Residue-by-residue review of a three-helix minibinder against a bacterial Rep protein

The target is a bacterial Rep protein, possibly a single domain of it, with this sequence: HNGSVYLLTLTFSHSPDQSLKSNLEGLKRAMKRFYETTRVQVIFKKLSVFHKIKGLEVTYGQNGWHPHHHVLLLAEHHDLRFKDYTSELTELWIKACIRSGLNAPTKPHALDLRNGSYADEFVS

The starting binder is an 84-residue minibinder, a short leading loop followed by three helices: QVLKNFTSDGDLELQKALAKRLSTLSRKEQVKPLQEYEEKQSKLFDELIKKAEEAGSPEEDREELEKFKKDVRKSNQDFIKKLQ

A model of the two together, with the target as the first chain:
């Protein structure tokens, strides 16, 4: 099968003195800015993405609350060269974080894009 | 003080399983698995909020978690409706 789903993971840095409300509001703004970016929309269209399903993940640890953004991108066709867009999407996400008042993530950690179908290749 | 390490664990694992299942289905066939995921993610997040309450988290933080849950659920539910 062609594999018609991608898993997009977006991260941001946080510090212990940021409230849960501030982090969630900043994340909401950053996601909106990112997905509304014309170039992101062009890339998603090239990947035949027609919808997004957002994850609902928050963790609590020594440094307080950490919201996480995992999203499934539903696509009509699998593009074998989808990873070619990773660097550009990373820069666009970092810009969205900065404009939204979040601490900018580092480039190696900011964004990951993978074929969602390979997530469970250990079938047996 | 809140619990030392807790999360809405399992949402990523649910997404990985869902991704495999969805990749073999038409848009109409995707509706039911997506609805099932949406209910499971809601239950996992409710468990997080309950653990936060048991750990003594401020009401204000729990209210923000409820608001975040509602926003994400609304977005996903709207998307599922569009798969008609």
């Amino acid at each position: 099968h062609n594999g018609s789903v991608y898993l997009l993971t977006l991260t941001f840095s946080h510090s212990p003195d940021q409230s849960l409300k501030s982090n969630l509001e900043g994340l909401k703004r950053a996601m909106k800015r990112f997905y509304e970016t014309t170039r992101v929309q062009v890339i998603f269209k090239k990947l035949s993405v027609f919808h997004k399903i957002k994850g609902l993940e928050v963790t609590y640890g020594q440094n307080g609350w950490h919201p996480h953004h995992h999203v499934l991108l539903l696509a009509e066709h699998h593009d074998l060269r989808f990873k070619d867009y990773t660097s550009e999407l990373t820069e666009l996400w970092i810009k969205a974080c900065i404009r939204s008042g979040l601490n900018a993530p580092t480039k190696p950690h900011a964004l990951d894009l993978r074929n969602g179908s390979y997530a469970d290749e250990f079938v047996s | 003080q809140v619990l030392k390490n807790f999360t809405s664990d399992g949402d990523l694992e649910l997404q990985k399983a869902l991704a495999k299942r969805l990749s073999t289905l038409s848009r109409k066939e995707q509706v039911k698995p997506l609805q099932e995921y949406e209910e499971k993610q809601s239950k996992l997040f409710d468990e997080l909020i309950k653990k936060a309450e048991e750990a003594g988290s401020p009401e204000e933080d729990r209210e923000e978690l409820e608001k975040f849950k509602k926003d994400v659920r609304k977005s996903n539910q709207d998307f599922i409706k569009k798969l008609q």

Every structure and every binding outcome described here comes from a structure prediction model; none is measured.

In the starting pose, the binder lies across target strands and a neighboring target helix. Its leading loop runs beside target Val58 and Tyr60, where binder Phe6 and Ser8 form backbone hydrogen bonds. Helix 1 places Leu12, Gln15 and Leu18 near target Leu7, His70 and Leu72. Helix 2 sets Phe45 and Leu48 against target Leu56 and Val58, while Arg27 forms a salt bridge with target Glu76. Helix 3 reaches the target helix through Asp61, Glu64, Leu65 and Phe68, and its far end meets target Phe50 and His51. The site is therefore largely greasy, with polar groups around it. This design is the first baseline.

The first mutant combines p.Ala17Ser, p.Tyr37Leu and p.Leu83Ile. When introduced into this binder, the set is predicted to impair binding to the target, so the baseline stays. Tyr37, on helix 2, rests on target Ile53; Leu37 keeps only a marginal contact there and another at target Leu72. Ile83, near the end of helix 3, still meets target Phe50 and adds His51, while position 17 has no steady target contact either way. The smaller, non-aromatic side chain at 37 may contribute to the loss, but the set doesn't isolate it.

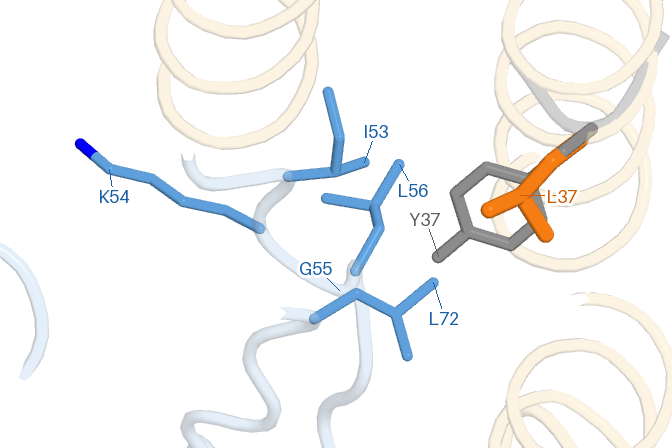
Close-up of p.Tyr37Leu near target Ile53, Lys54, Gly55, Leu56 and Leu72, with the old side chain gray, the new one orange and target residues blue. These views use one predicted model apiece and draw its polar contacts as dashes; the text follows the consensus of the predictions, so the two can differ.

The next mutant carries p.Asp11Thr, p.Lys20Ala and p.Lys69His. Predicted outcome: loss of affinity, and the baseline is kept. At the start of helix 1, Asp11 touches target Gly55 and Leu56 and its side chain hydrogen-bonds to the backbone of Leu56. Thr11 retains only the Gly55 contact. On helix 3, Lys69 gives up its contact with target Leu56 when it becomes His; position 20 sits at the margin before and after. Lost contacts around Leu56 plausibly matter, though the three substitutions can't be separated.

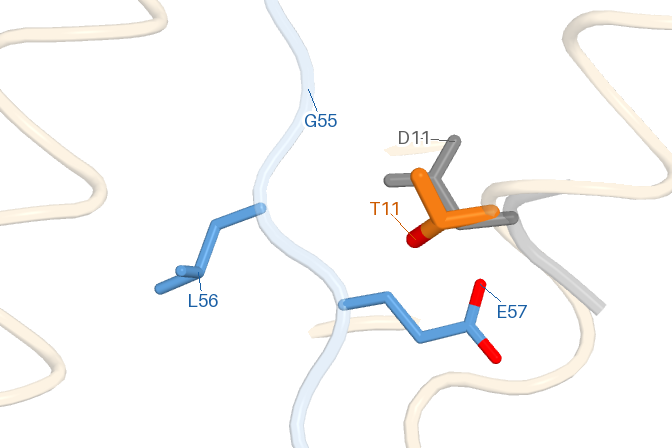
Close-up of p.Asp11Thr beside target Gly55, Leu56 and Glu57.

In the leading loop, p.Ser8Leu is made alone. What this mutant is predicted to do to binding, relative to the baseline, is essentially nothing, and it isn't carried forward. The Ser8 side chain hydrogen-bonds to the backbone of target Leu56 and Val58; Leu8 cannot, because its side chain is purely hydrocarbon. The separate backbone-to-backbone bond with Val58 survives, which may be enough to hold the loop in place.

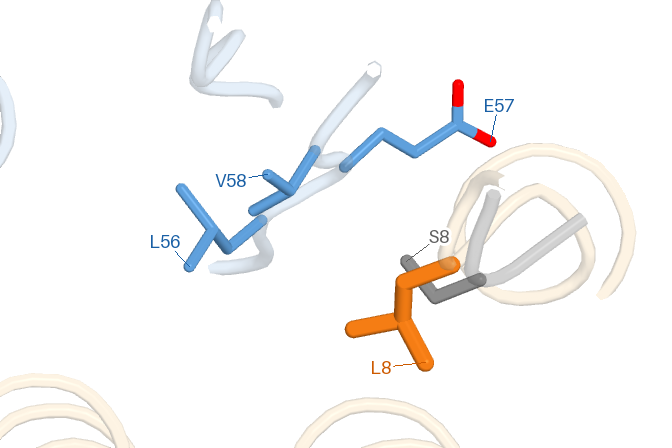
Close-up of p.Ser8Leu beside target Leu56, Glu57 and Val58.

Another mutant joins p.Gln30Lys, p.Glu64Asp and p.Leu83Gln. Outcome of the set: it is predicted to leave the complex with the target unchanged, and the baseline stands. Asp64, on helix 3, keeps its acidic charge and its contacts with target Leu20 and Lys21, despite being one carbon shorter. Position 30, on helix 2, is marginal in both versions. Gln83 loses the Leu83 contact with target Phe50, but Phe79, one turn earlier, now touches Phe50, which may compensate.

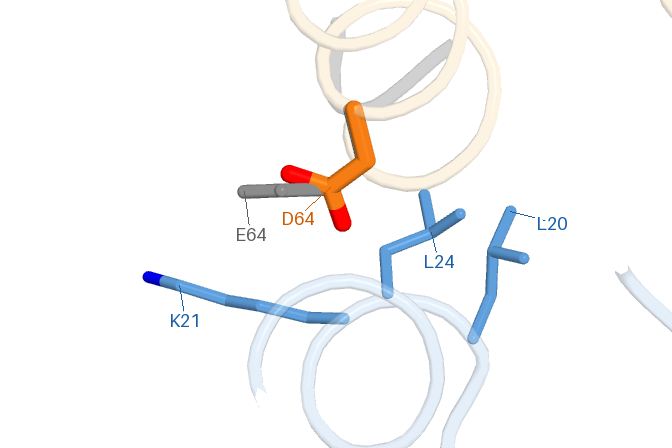
Close-up of p.Glu64Asp beside target Leu20, Lys21 and Leu24.

The loop substitution p.Thr7His is tested by itself. Its predicted standing against the baseline: it matches it, so the baseline doesn't change. Thr7 rests on target Thr59, whereas His7 has only slight contact with target Glu57 and Val58. Nearby, Phe6 loses its contact with target Tyr60 and Ser8 loses its side-chain bond to the Val58 backbone. That these changes carry no predicted cost suggests position 7 is a minor contributor.

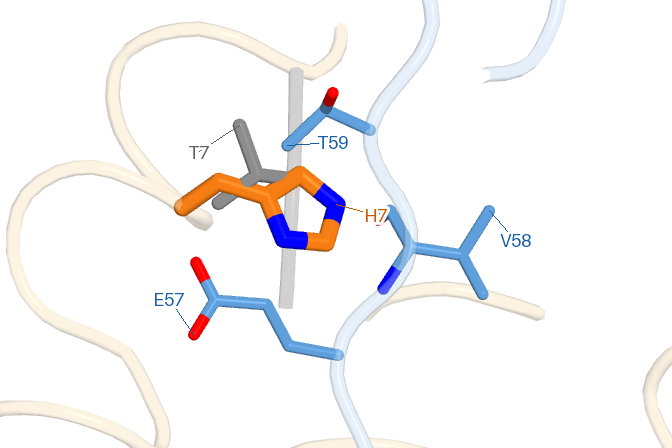
Close-up of p.Thr7His beside target Glu57, Val58 and Thr59.

Three helix positions change together in p.Lys16Leu, p.Leu22Arg and p.Phe68Ala. When introduced into this binder, the set is predicted to impair binding severely, and it is dropped. On helix 3, Phe68 covers target Leu24, Leu56 and Val58; Ala68 reaches only Leu24. On helix 1, Leu22 lies loosely near target Val5 and Leu74, and Arg22 has no steady contact. Leu16 loses Lys16's contact with target Ala119. Removing a large aromatic group and placing a charge near greasy residues could both hurt, but their shares are unknown.

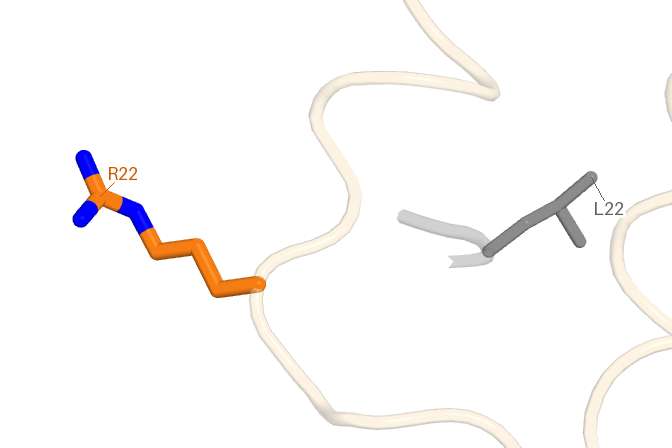
Close-up of p.Leu22Arg, with the old binder laid onto the new pose and no target residue close enough to be drawn.

The following mutant unites p.Phe6Asn, p.Leu18Lys and p.Leu48Phe. Predicted outcome: loss of affinity, with the baseline retained. Phe6, in the loop, covers target Tyr60 and Trp65 and shares a backbone bond with Tyr60; Asn6 keeps none of this. Lys18, on helix 1, no longer meets target Leu72. Phe48, on helix 2, does the reverse, holding target Val58 and adding Trp65. Polar replacements at two greasy contacts probably outweigh that addition, although the set leaves this untested.

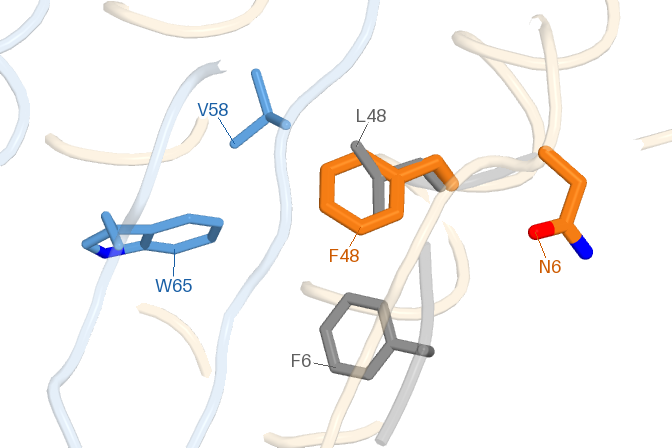
Close-up of p.Phe6Asn and p.Leu48Phe near target Val58 and Trp65, with the old binder laid onto the new pose.

On helix 1, p.Lys20Arg is made alone. What it is predicted to do to binding, relative to the baseline, is essentially nothing, and Lys20 remains. Lys20 only grazes target Asp120; Arg20 only grazes target Gly116 and Ser117. Positive charge is conserved, and neither side chain has a firm partner. Neighboring Lys16 loses its contact with target Ala119, again without a predicted penalty.

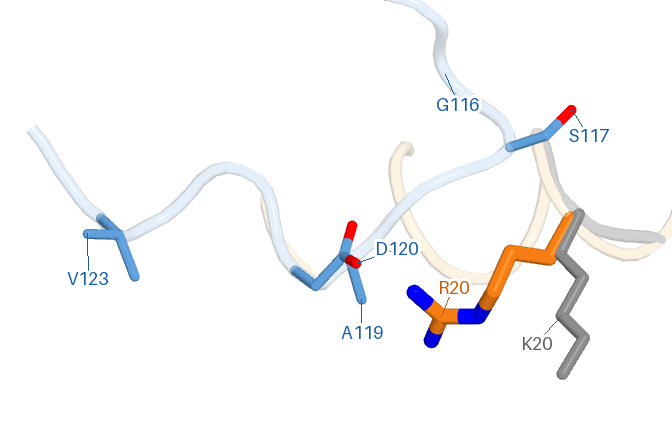
Close-up of p.Lys20Arg near target Gly116, Ser117, Ala119, Asp120 and Val123.

A single helix 1 substitution follows, p.Leu18Ile. Its outcome: it is predicted to destabilize the complex with the target, so Leu18 stays in the baseline. Both side chains are greasy, have the same number of atoms and touch target Leu72. Contacts from Thr7, Ser8 and Asp11 disappear, while Tyr37 and Gln41 gain some. The contacts don't clearly explain the result; the different branching of isoleucine is one possible cause.

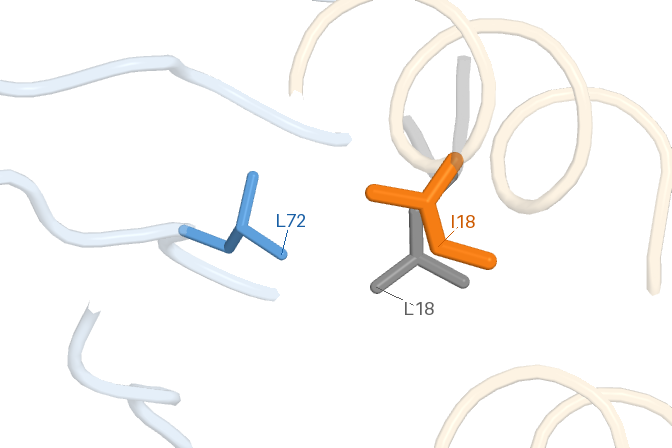
Close-up of p.Leu18Ile beside target Leu72.

The next set is p.Lys20Asn, p.Phe45Val and p.Asn76Trp. Its predicted standing against the baseline: it underperforms it by a wide margin, and the baseline holds. Asn20 gains contact with target Tyr118 and a side-chain hydrogen bond to its backbone. On helix 2, however, Phe45 covers target Leu56 and Val58, and the smaller Val45 has no steady contact. On helix 3, Trp76 still touches target Ile53 but loses Asn76's side-chain bond to the Lys54 backbone. Lost aromatic surface at 45 is a plausible factor, not an isolated one.

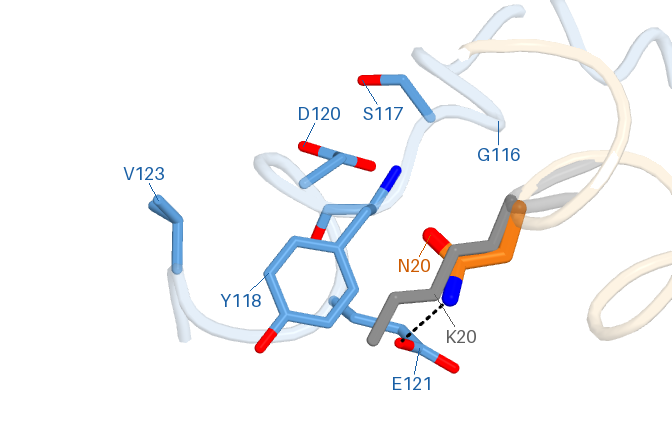
Close-up of p.Lys20Asn near target Gly116, Ser117, Tyr118, Asp120, Glu121 and Val123.

Helix 1 takes three substitutions in p.Asp11Met, p.Gln15Leu and p.Ala19Thr. When introduced into this binder, they are predicted to impair binding to the target, and the baseline persists. Met11 touches target Gly55, Leu56 and Glu57, and its backbone bonds to Glu57, but Asp11's side-chain bond is gone. Leu15 still meets target His70 and Leu72, and Thr19 still meets Val5 and Gly116. With direct contacts so well preserved, the picture doesn't account for the loss.

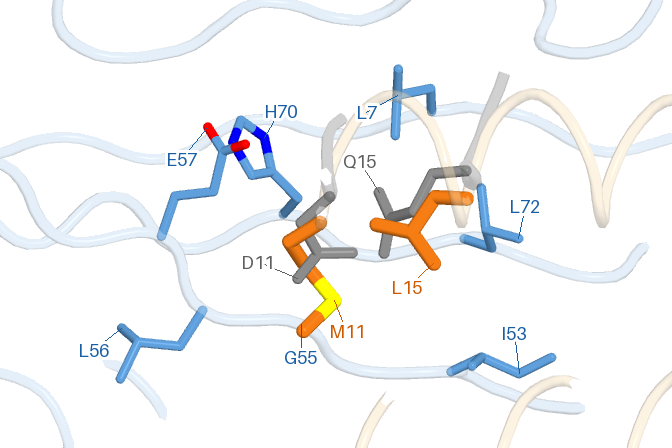
Close-up of p.Gln15Leu and p.Asp11Met near target Leu7, Ile53, Gly55, Leu56, Glu57, His70 and Leu72.

Also on helix 1, p.Lys16Arg is a lone substitution. Predicted outcome: no change in affinity, and Lys16 is kept. Lys16 touches target Ala119; Arg16 spreads weaker contacts over target Leu7, Gly116, Ala119 and Asp120. The positive charge is the same, which fits the flat result.

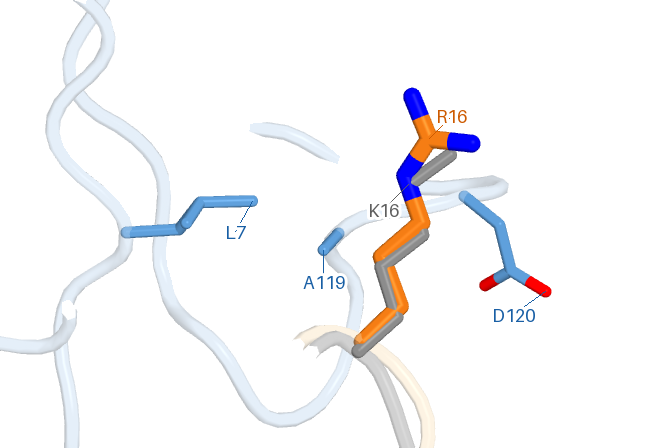
Close-up of p.Lys16Arg near target Leu7, Ala119 and Asp120.

Position 20 changes again in p.Lys20Ser. What this mutant is predicted to do to binding, relative to the baseline, is essentially nothing, so Lys20 remains. The short, uncharged Ser20 swaps a slight contact with target Asp120 for one with Gly116. Lys16 loses target Ala119 and Ser23 loses its hydrogen bond to Ser117, yet no cost is predicted. This edge of helix 1 seems to need neither length nor charge at 20.

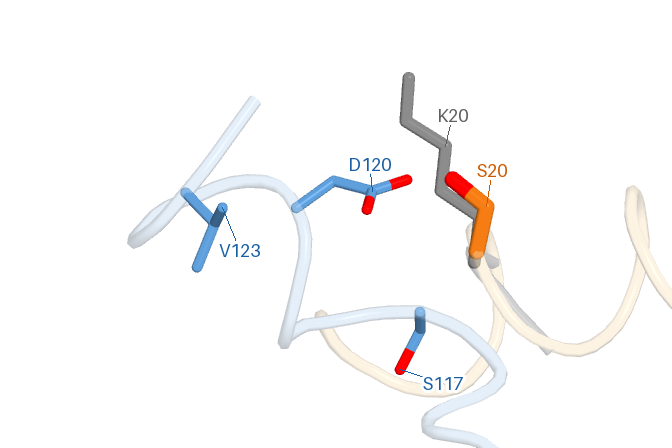
Close-up of p.Lys20Ser near target Ser117, Asp120 and Val123.

The next mutant brings together p.Leu3Arg, p.Lys16Pro and p.Leu22Ala. Outcome of the set: it is predicted to destabilize the complex with the target, and the baseline is unchanged. Arg3 loses a slight contact with target Tyr60, Ala22 keeps only a faint one with Val5, and Pro16 trades Ala119 for marginal contacts with Leu7 and Gly116. Leu12, one turn before 16, loses both target Leu7 and His70. Proline fits poorly inside a helix, so it may disturb helix 1, though the other two substitutions could also contribute.

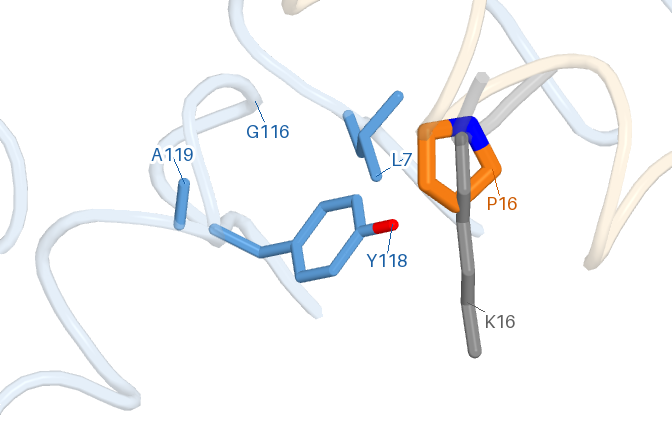
Close-up of p.Lys16Pro near target Leu7, Gly116, Tyr118 and Ala119.

Near the end of helix 2, p.Ala55Ile is made alone. Its predicted standing against the baseline: it outperforms it, and the design with Ile55 becomes the new baseline. Ala55 has no steady target contact, while Ile55 reaches target Tyr60 and Trp65. Asp11 and Gln41 lose contacts with target Leu56, so the change isn't free. The likely reason for the gain is added greasy surface against two aromatic residues.

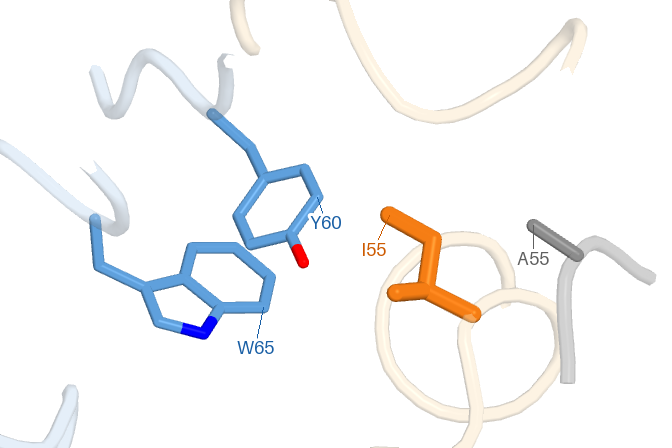
Close-up of p.Ala55Ile beside target Tyr60 and Trp65.

On the Ile55 baseline, the next set is p.Arg27Gln, p.Val72Ser and p.Phe79Tyr. When introduced into this binder, it has no predicted effect on binding to the target, and the Ile55 design remains the baseline. Gln27, on helix 2, loses the salt bridge with target Glu76 and most of the contact with Phe50. On helix 3, Ser72 loses target Lys54, while Tyr79 keeps His51 and Leu74 but not Phe50. Tyrosine's retained ring may help at 79; the flat total could also hide opposing effects.

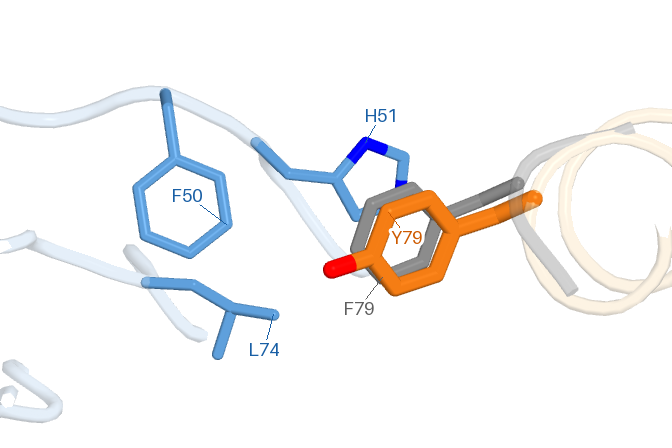
Close-up of p.Phe79Tyr near target Phe50, His51 and Leu74.

The last mutant adds p.Leu3Pro, p.Asp11Phe and p.Val72Tyr to the Ile55 baseline. Predicted outcome: gain of affinity, and all three are carried forward. Phe11 gives up Asp11's side-chain bond to the Leu56 backbone and its backbone bond to Glu57, but rests on target Leu56. Tyr72 keeps target Lys54 and adds Gly55. Pro3 has no steady contact. Larger aromatic surface at 11 and 72 is a reasonable explanation, but the set doesn't show which substitution matters.

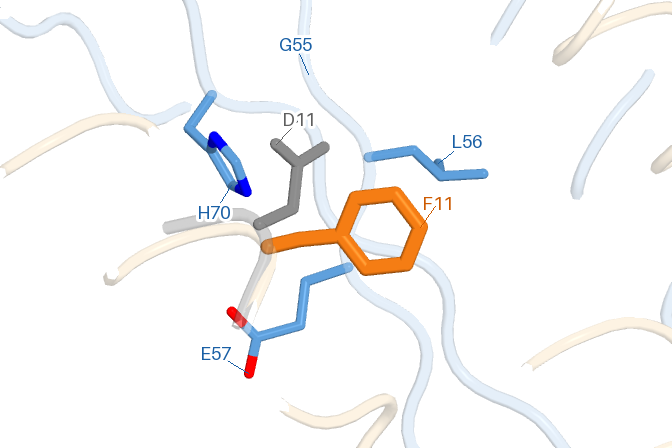
Close-up of p.Asp11Phe near target Gly55, Leu56, Glu57 and His70.

The best predicted design therefore carries Pro3, Phe11, Ile55 and Tyr72: QVPKNFTSDGFLELQKALAKRLSTLSRKEQVKPLQEYEEKQSKLFDELIKKAEEIGSPEEDREELEKFKKDYRKSNQDFIKKLQ

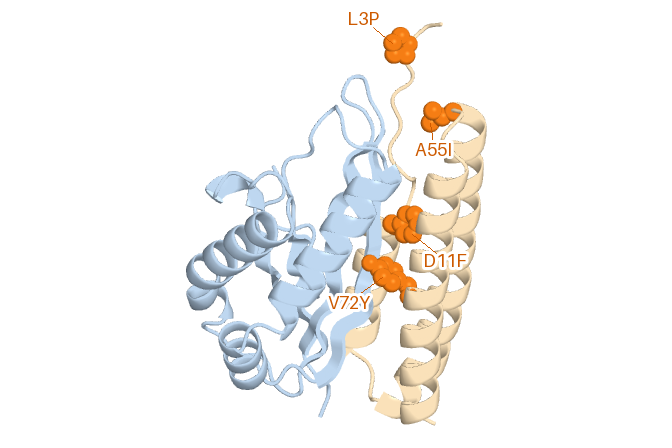
The whole final complex, with the target pale blue, the binder pale orange and the side chains that differ from the start shown as orange spheres.

For this target, the predictions favor greasy side chains facing its exposed aromatic and aliphatic residues. The clearest case is position 55, where Ile alone improves the predicted result by reaching target Tyr60 and Trp65. Phe6 covers the same pair, and Phe45 and Phe68 both meet target Leu56; sets that shrink or replace these aromatics all fare worse, although other substitutions accompany each one. Leu18 deserves particular care, since even Ile is predicted to be worse there.

Position 11 favors Phe in the one set that includes it, while the sets with Thr or Met fall short. Position 72 accepts Ser within a neutral set and carries Tyr in the improved one. Both preferences remain provisional.

Polar contacts look more negotiable. Ser8's side-chain bonds can go without predicted cost, and the Arg27 salt bridge is lost within a neutral set. Positions 7 and 20 tolerate the single changes tried, and 16 accepts Arg. What the predictions advise against is trimming the large aromatics or putting charge at 18 or 22, and proline at 16 is also suspect; those warnings come from combined substitutions, so each merits a test alone.